Scientist: Which surface does this nanobody cover on its target, an archaeal DUF371 domain-containing protein? Here are the sequences, each numbered sequentially, with no antibody numbering scheme.

Target: MVHEVTITFHGHRNVRALHRSTIEVTRDEHLTTRGDCIVGVKADKACRDLNALIGDIIRDDGREVRFTILVRGMEWRFTAKGCRMLTLEDDRSIVIRKSRYVCPRTLAIMSNASAIDMPREMVKMLMDESTRGLMIIEC

Starting nanobody: EVQLVESGGGVVQPGGSLRLSCVASRIGYKLYFVAWYRQTPGNQRDWLATIVSRTDLKYADSVKGRFTVSRDNAKNTVYLQMNSLRPEDTALYYCRDELNEYWGQGTLVTVSS

Colleague: It covers a face of strands carrying the target's Glu4, Thr6, Thr8, Leu70, Arg132, Gly133, Leu134 and Ile136, with loop residues such as Asp44, Lys45 and Arg72 alongside. All structures and binding effects here are computed, not measured, and may be mistaken.

Scientist: The first step is L99W. The binder's Leu99, in CDR3, rests against target Leu70, Arg132, Gly133 and Leu134. Is binding weaker or stronger?

Colleague: Weaker, by prediction, and the model cannot place the variant reliably. Tryptophan may be too bulky for a patch that suits leucine. The starting design remains the current lead.

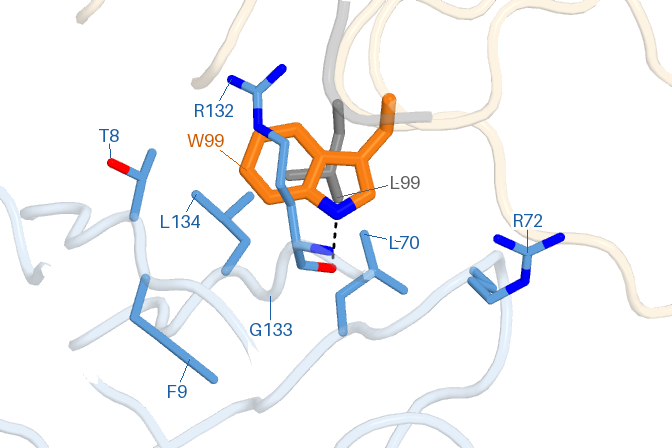
L99W near target Leu70, Arg132, Gly133 and Leu134, with the old side chain gray, the new one orange and target residues blue. In every panel, a dashed line is a polar contact in that particular model; some don't hold up in repeat predictions, and the text doesn't count them.

Scientist: Next, Y32F with L99I. Tyr32, in CDR1, hydrogen-bonds to target Glu4 and lies against Leu134 and Ile136, while Leu99 sits as before. Is this worth synthesizing for tighter binding?

Colleague: No, it is predicted to bind worse, and its pose is uncertain. Phenylalanine lacks the hydroxyl for that hydrogen bond, and isoleucine branches closer to the backbone than leucine. Either could be responsible.

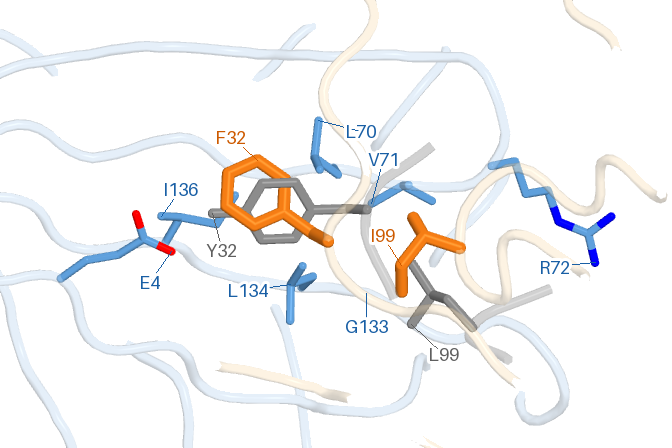
Y32F and L99I with target Glu4, Leu70, Leu134 and Ile136.

Scientist: In CDR2, Val52 grazes target Thr6, and Arg54 hydrogen-bonds to the backbone of target Val2. Which way do V52P and R54Y together shift affinity?

Colleague: Downward, the prediction says, with no dependable pose. Proline may distort the loop, and tyrosine gives up arginine's charge and flexibility, but their effects cannot be separated.

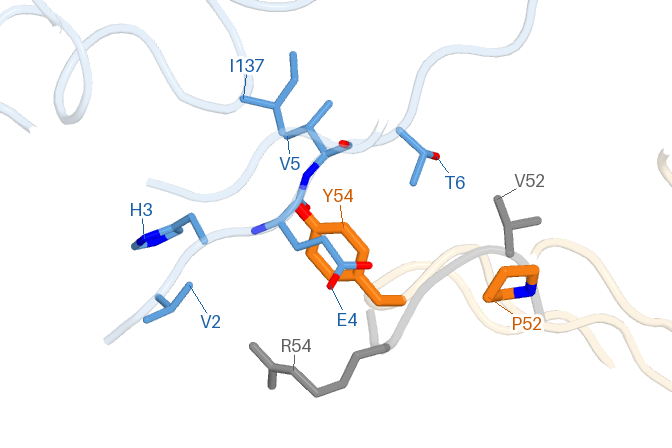
V52P and R54Y, laid onto the earlier design's pose, near target Val2, Glu4 and Thr6.

Scientist: What about K30R with V52I? Lys30, in CDR1, leans on target Leu70, and Val52 only brushes Thr6. Weaker or stronger?

Colleague: Neither, as modelled. Arg30 forms a salt bridge with target Glu75 but approaches the similarly charged Arg77. Ile52 settles against Thr6, while the binder's Arg54 loses its bond to Val2. Gains and losses may cancel, and neither edit is kept.

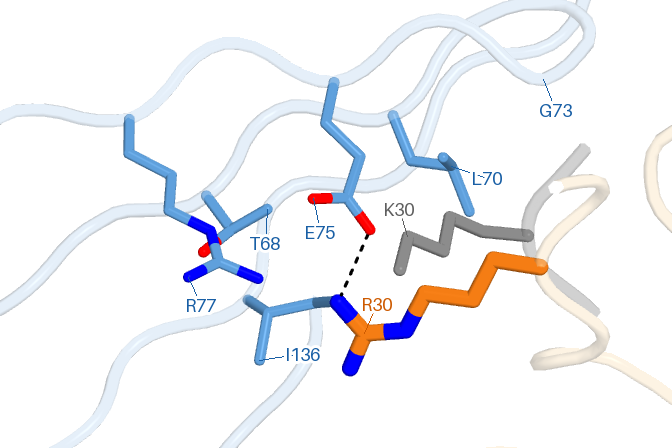
K30R with target Leu70, Glu75 and Arg77.

Scientist: Now S53G with T55K, both in CDR2. Ser53 skims target Glu4 and Thr6, and Thr55 skims Glu4. Would you make this one for tighter binding?

Colleague: Yes, predicted binding improves greatly, and this becomes the current lead. The edited residues' contacts don't explain it: Gly53 still only skims the target, and Lys55 has no lasting contact. Elsewhere, the binder's Val52 gains packing on Thr8, and Glu98 trades a backbone hydrogen bond with Arg132 for a salt bridge. Its Tyr29 leaves Gly73, and Tyr32 loses the bond to Glu4. Glycine may let the loop settle differently, or lysine may favor the acidic surroundings, but neither edit earns the credit alone.

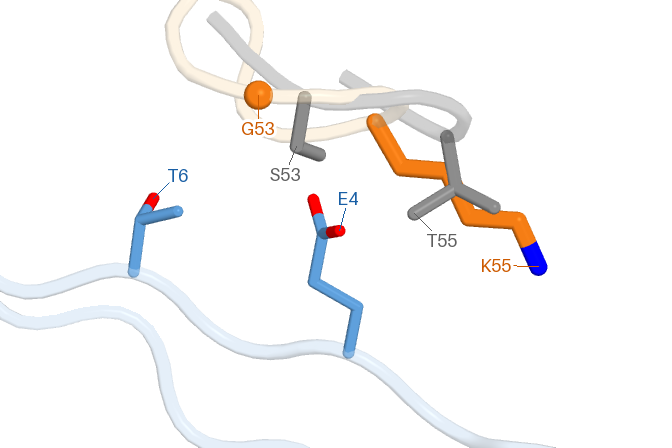
S53G and T55K beside target Glu4 and Thr6.

Scientist: On that lead, Arg54 lies against target Glu4 and makes a backbone hydrogen bond to it. Leu99 keeps its original neighbors. Where does affinity go with R54K and L99F?

Colleague: Sharply down in the prediction, without a trustworthy pose. Lysine keeps the positive charge but loses arginine's broad, flat tip, and phenylalanine brings a rigid ring to leucine's patch. This pair alone cannot tell us which matters.

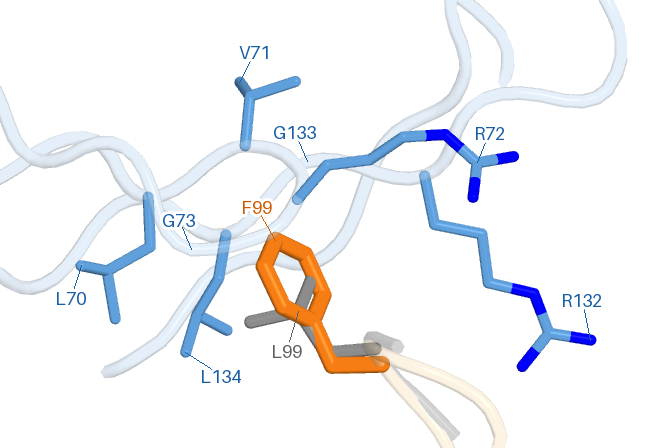
L99F with target Leu70, Arg132, Gly133 and Leu134.

Scientist: Take D56N with E98W. Asp56, in CDR2, hydrogen-bonds to target Thr6 and forms a salt bridge with Lys45, though it sits near the negative Asp44. Glu98, in CDR3, pairs with target Arg132. Stronger or weaker?

Colleague: Much weaker, computationally. Asn56 keeps the Thr6 bond, and Trp98 lies against Arg132 with a backbone hydrogen bond. Both original salt bridges disappear, as does Val52's packing on Thr8. The binder's Glu101 picks up Arg132, apparently without compensating. Removing the two acids is a plausible cause, though their shares are unknown.

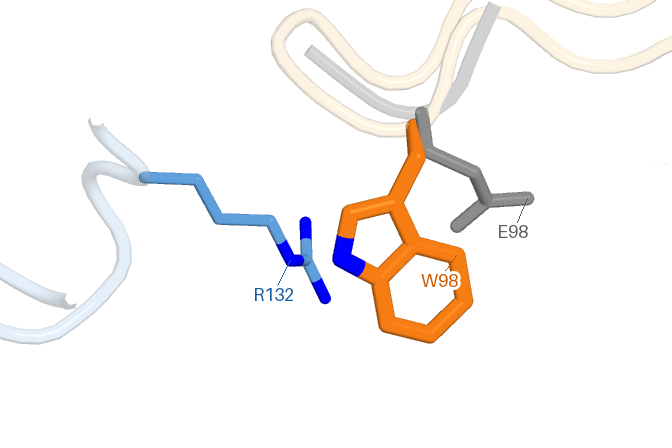
E98W beside target Arg132.

Scientist: Then F33Q with L99E. Phe33, in CDR1, rests on target Thr8, and Leu99 on the patch around Leu70 and Leu134. Does this merit synthesis as a tighter binder?

Colleague: No, it is expected to bind far worse, and no convincing pose emerges. Both edits replace nonpolar side chains with polar ones. Glutamate could in principle pair with Arg132, but putting a charge against the target's leucines is probably costly. Losing the ring on Thr8 may contribute too.

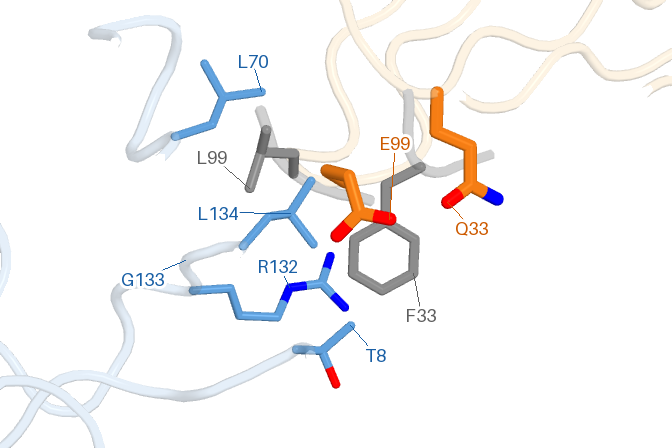
F33Q and L99E near target Thr8, Leu70, Arg132 and Leu134.

Scientist: And L99R alone, replacing the leucine against target Leu70, Arg132, Gly133 and Leu134? Which direction does affinity take?

Colleague: Predicted affinity falls steeply, and the placement is unreliable. Arginine would bring a charge to a largely nonpolar patch, close to the target's own positive Arg132. The current lead stays.

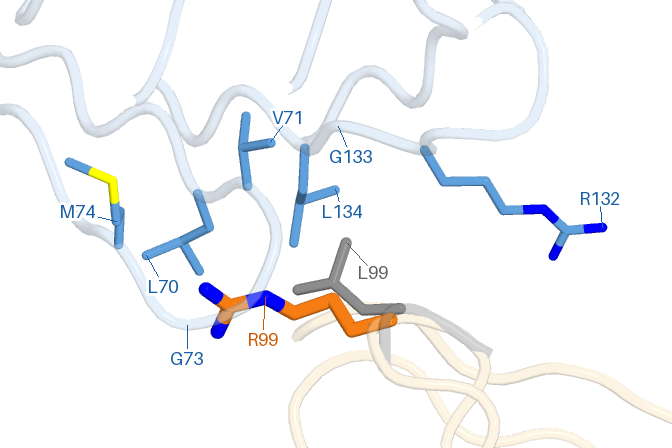
L99R, laid onto the earlier design's pose, with target Leu70, Arg132, Gly133 and Leu134.

Scientist: The next step is F33W, at the phenylalanine touching target Thr8. Weaker or stronger?

Colleague: Stronger, according to the model, so Trp33 joins Gly53 and Lys55 in the current lead. It keeps Thr8 and also reaches Arg132. The binder's Arg54 gains a salt bridge with Glu4, and Glu98 regains its backbone hydrogen bond to Arg132. The larger ring probably helps by spanning both target residues, since its flat face suits an arginine side chain.

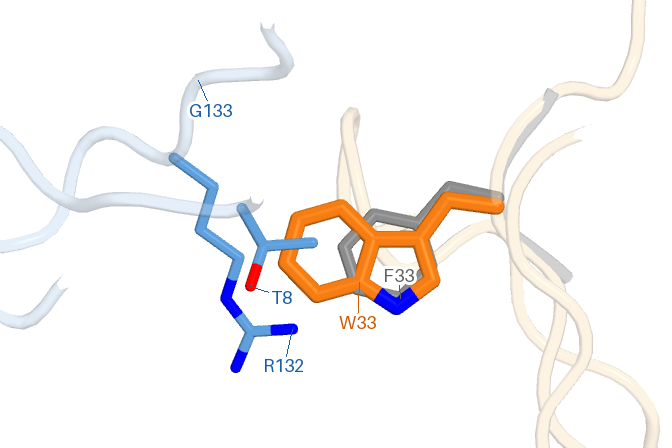
F33W with target Thr8, Arg132 and Gly133.

Scientist: Consider V52Y with K58N, both in CDR2. Val52 now sits against target Thr6 and Thr8, while Lys58 has no consistent target contact. Is it worth making to tighten binding?

Colleague: Probably not; predicted binding is about level. Tyr52 keeps both threonines and adds packing and a hydrogen bond with target Asp44, while Asn58 stays unengaged. The binder's Trp33 reaches Leu134 and its Asn100 touches Arg72, but Arg54 loses its backbone bond to Glu4, perhaps offsetting the gains. Neither edit is kept.

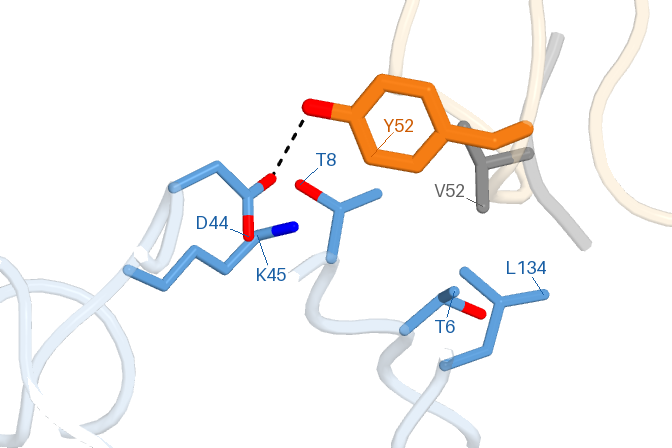
V52Y among target Thr6, Thr8, Asp44 and Lys45.

Scientist: The binder's Glu101, in CDR3, makes only glancing contact with target Ser130. How does E101A shift affinity?

Colleague: In neither direction, by prediction. Ala101 has no persistent target contact, which suggests that the glutamate contributes little in this lead. The edit is not carried forward.

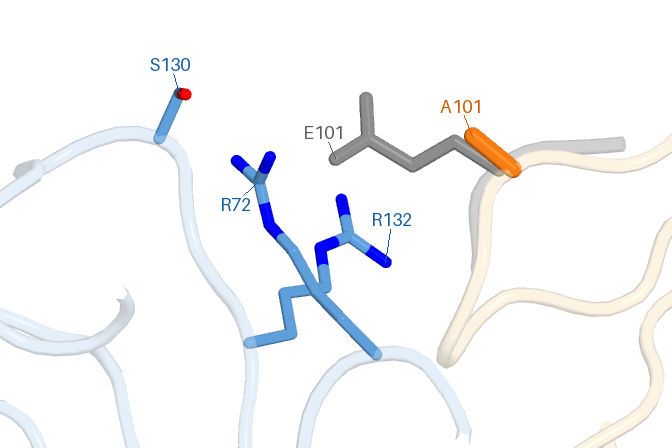
E101A near target Arg72, Ser130 and Arg132.

Scientist: What about V52Y by itself, replacing the valine on target Thr6 and Thr8? Stronger or weaker?

Colleague: Neither, in the model. Tyr52 again bonds to target Asp44, and Trp33 again reaches Leu134. But the binder's Arg54 loses its packing, backbone bond and salt bridge with Glu4. Tyrosine seems to exchange one attachment for another, and K58N evidently made little difference. Val52 stays.

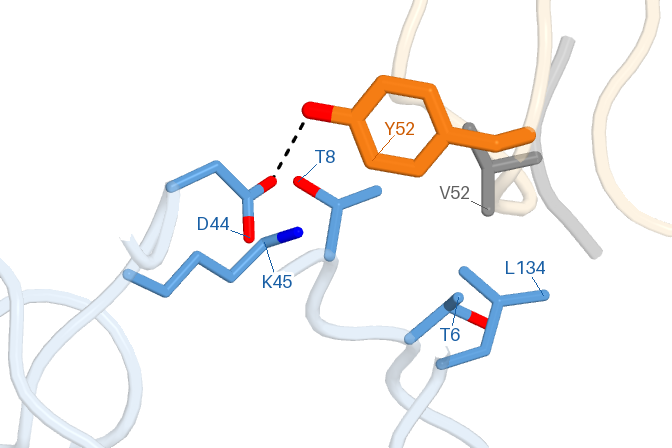
V52Y with target Thr6, Thr8, Asp44 and Leu134.

Scientist: Now D56Q. In the current lead, Asp56 pairs with target Lys45 and lies near Asp44. Should I synthesize it for tighter binding?

Colleague: No, the prediction is for worse binding. Gln56 rests on Thr6 and hydrogen-bonds to Lys45, but cannot form a salt bridge. That charge pair seems worth more than relief from Asp44's repulsion, which also fits the earlier loss with the variant containing D56N.

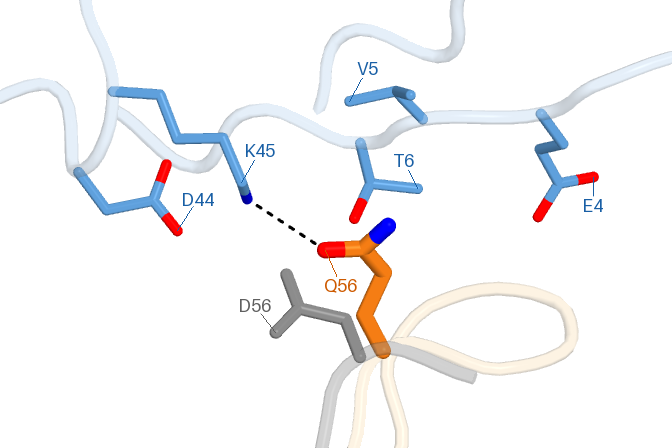
D56Q with target Thr6, Asp44 and Lys45.

Scientist: The binder's Tyr32 now lies across target Leu70, Leu134 and Ile136. Which way does Y32L move affinity?

Colleague: Computed affinity stays about the same. Leu32 touches only Leu134, and the binder's Leu99 loses contact with Leu70. The reduced packing doesn't explain the level result, though a smaller nonpolar side chain is apparently tolerated. The lead keeps tyrosine.

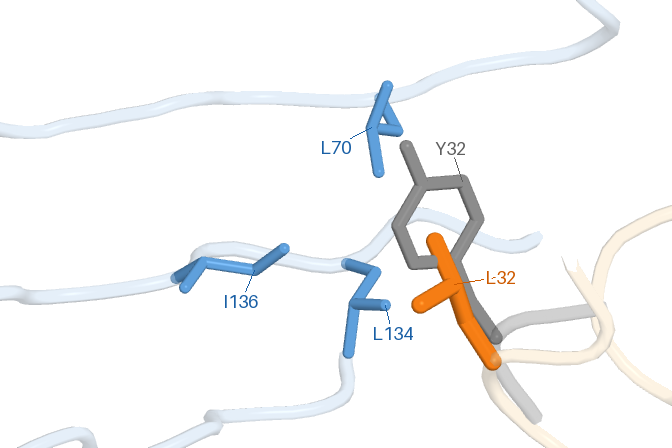
Y32L with target Leu70, Leu134 and Ile136.

Scientist: And L99F alone, where leucine meets target Leu70, Arg132, Gly133 and Leu134? Weaker or stronger?

Colleague: Far weaker, by prediction, with no reliable pose. Phenylalanine by itself could therefore account for the earlier loss alongside R54K. Being hydrophobic seems insufficient here; the patch probably needs leucine's size and shape.

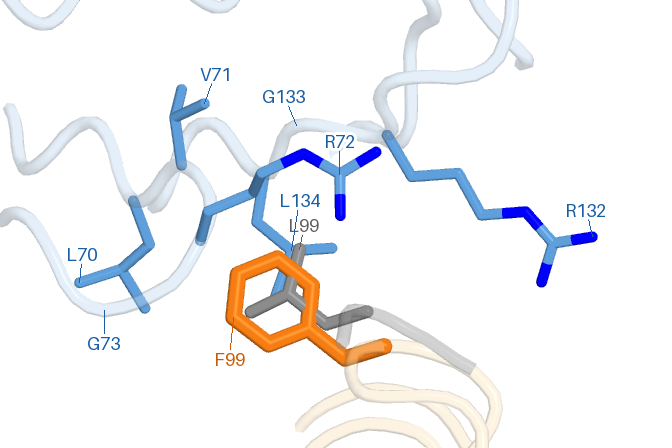
L99F against target Leu70, Arg132, Gly133 and Leu134.

Scientist: Which design comes out best overall?

Colleague: The one carrying F33W, S53G and T55K. It is predicted to bind far better than the start, with moderate confidence in its interface.

Final nanobody: EVQLVESGGGVVQPGGSLRLSCVASRIGYKLYWVAWYRQTPGNQRDWLATIVGRKDLKYADSVKGRFTVSRDNAKNTVYLQMNSLRPEDTALYYCRDELNEYWGQGTLVTVSS

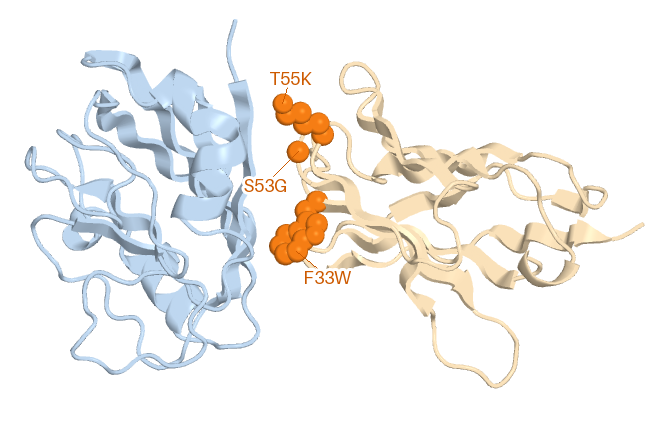
The whole final complex, with the target pale blue, the binder pale orange and side chains that differ from the start as orange spheres.

Scientist: So what does this target want from a binder?

Colleague: The predictions favor leucine at binder position 99, against target Leu70, Arg132, Gly133 and Leu134. Every variant replacing it fares worse, although isoleucine and glutamate appear only with other edits. They also favor tryptophan at 33, spanning Thr8 and Arg132, and Gly53 with Lys55 as a pair, despite their minimal contact.

Around that packing, the model favors complementary charges: the binder's Arg54 with target Glu4, Asp56 with Lys45, and Glu98 with Arg132. The evidence is clearest for Asp56, because the other two change only in paired edits. Positions 32 and 52 are more forgiving, with tyrosine or leucine on target Leu134, and valine or tyrosine over Thr6 and Thr8. Positions 58 and 101 seem to matter little.

The predictions argue against rings or charges at 99, against neutralizing Asp56, and against counting a new contact as progress when it costs an existing one.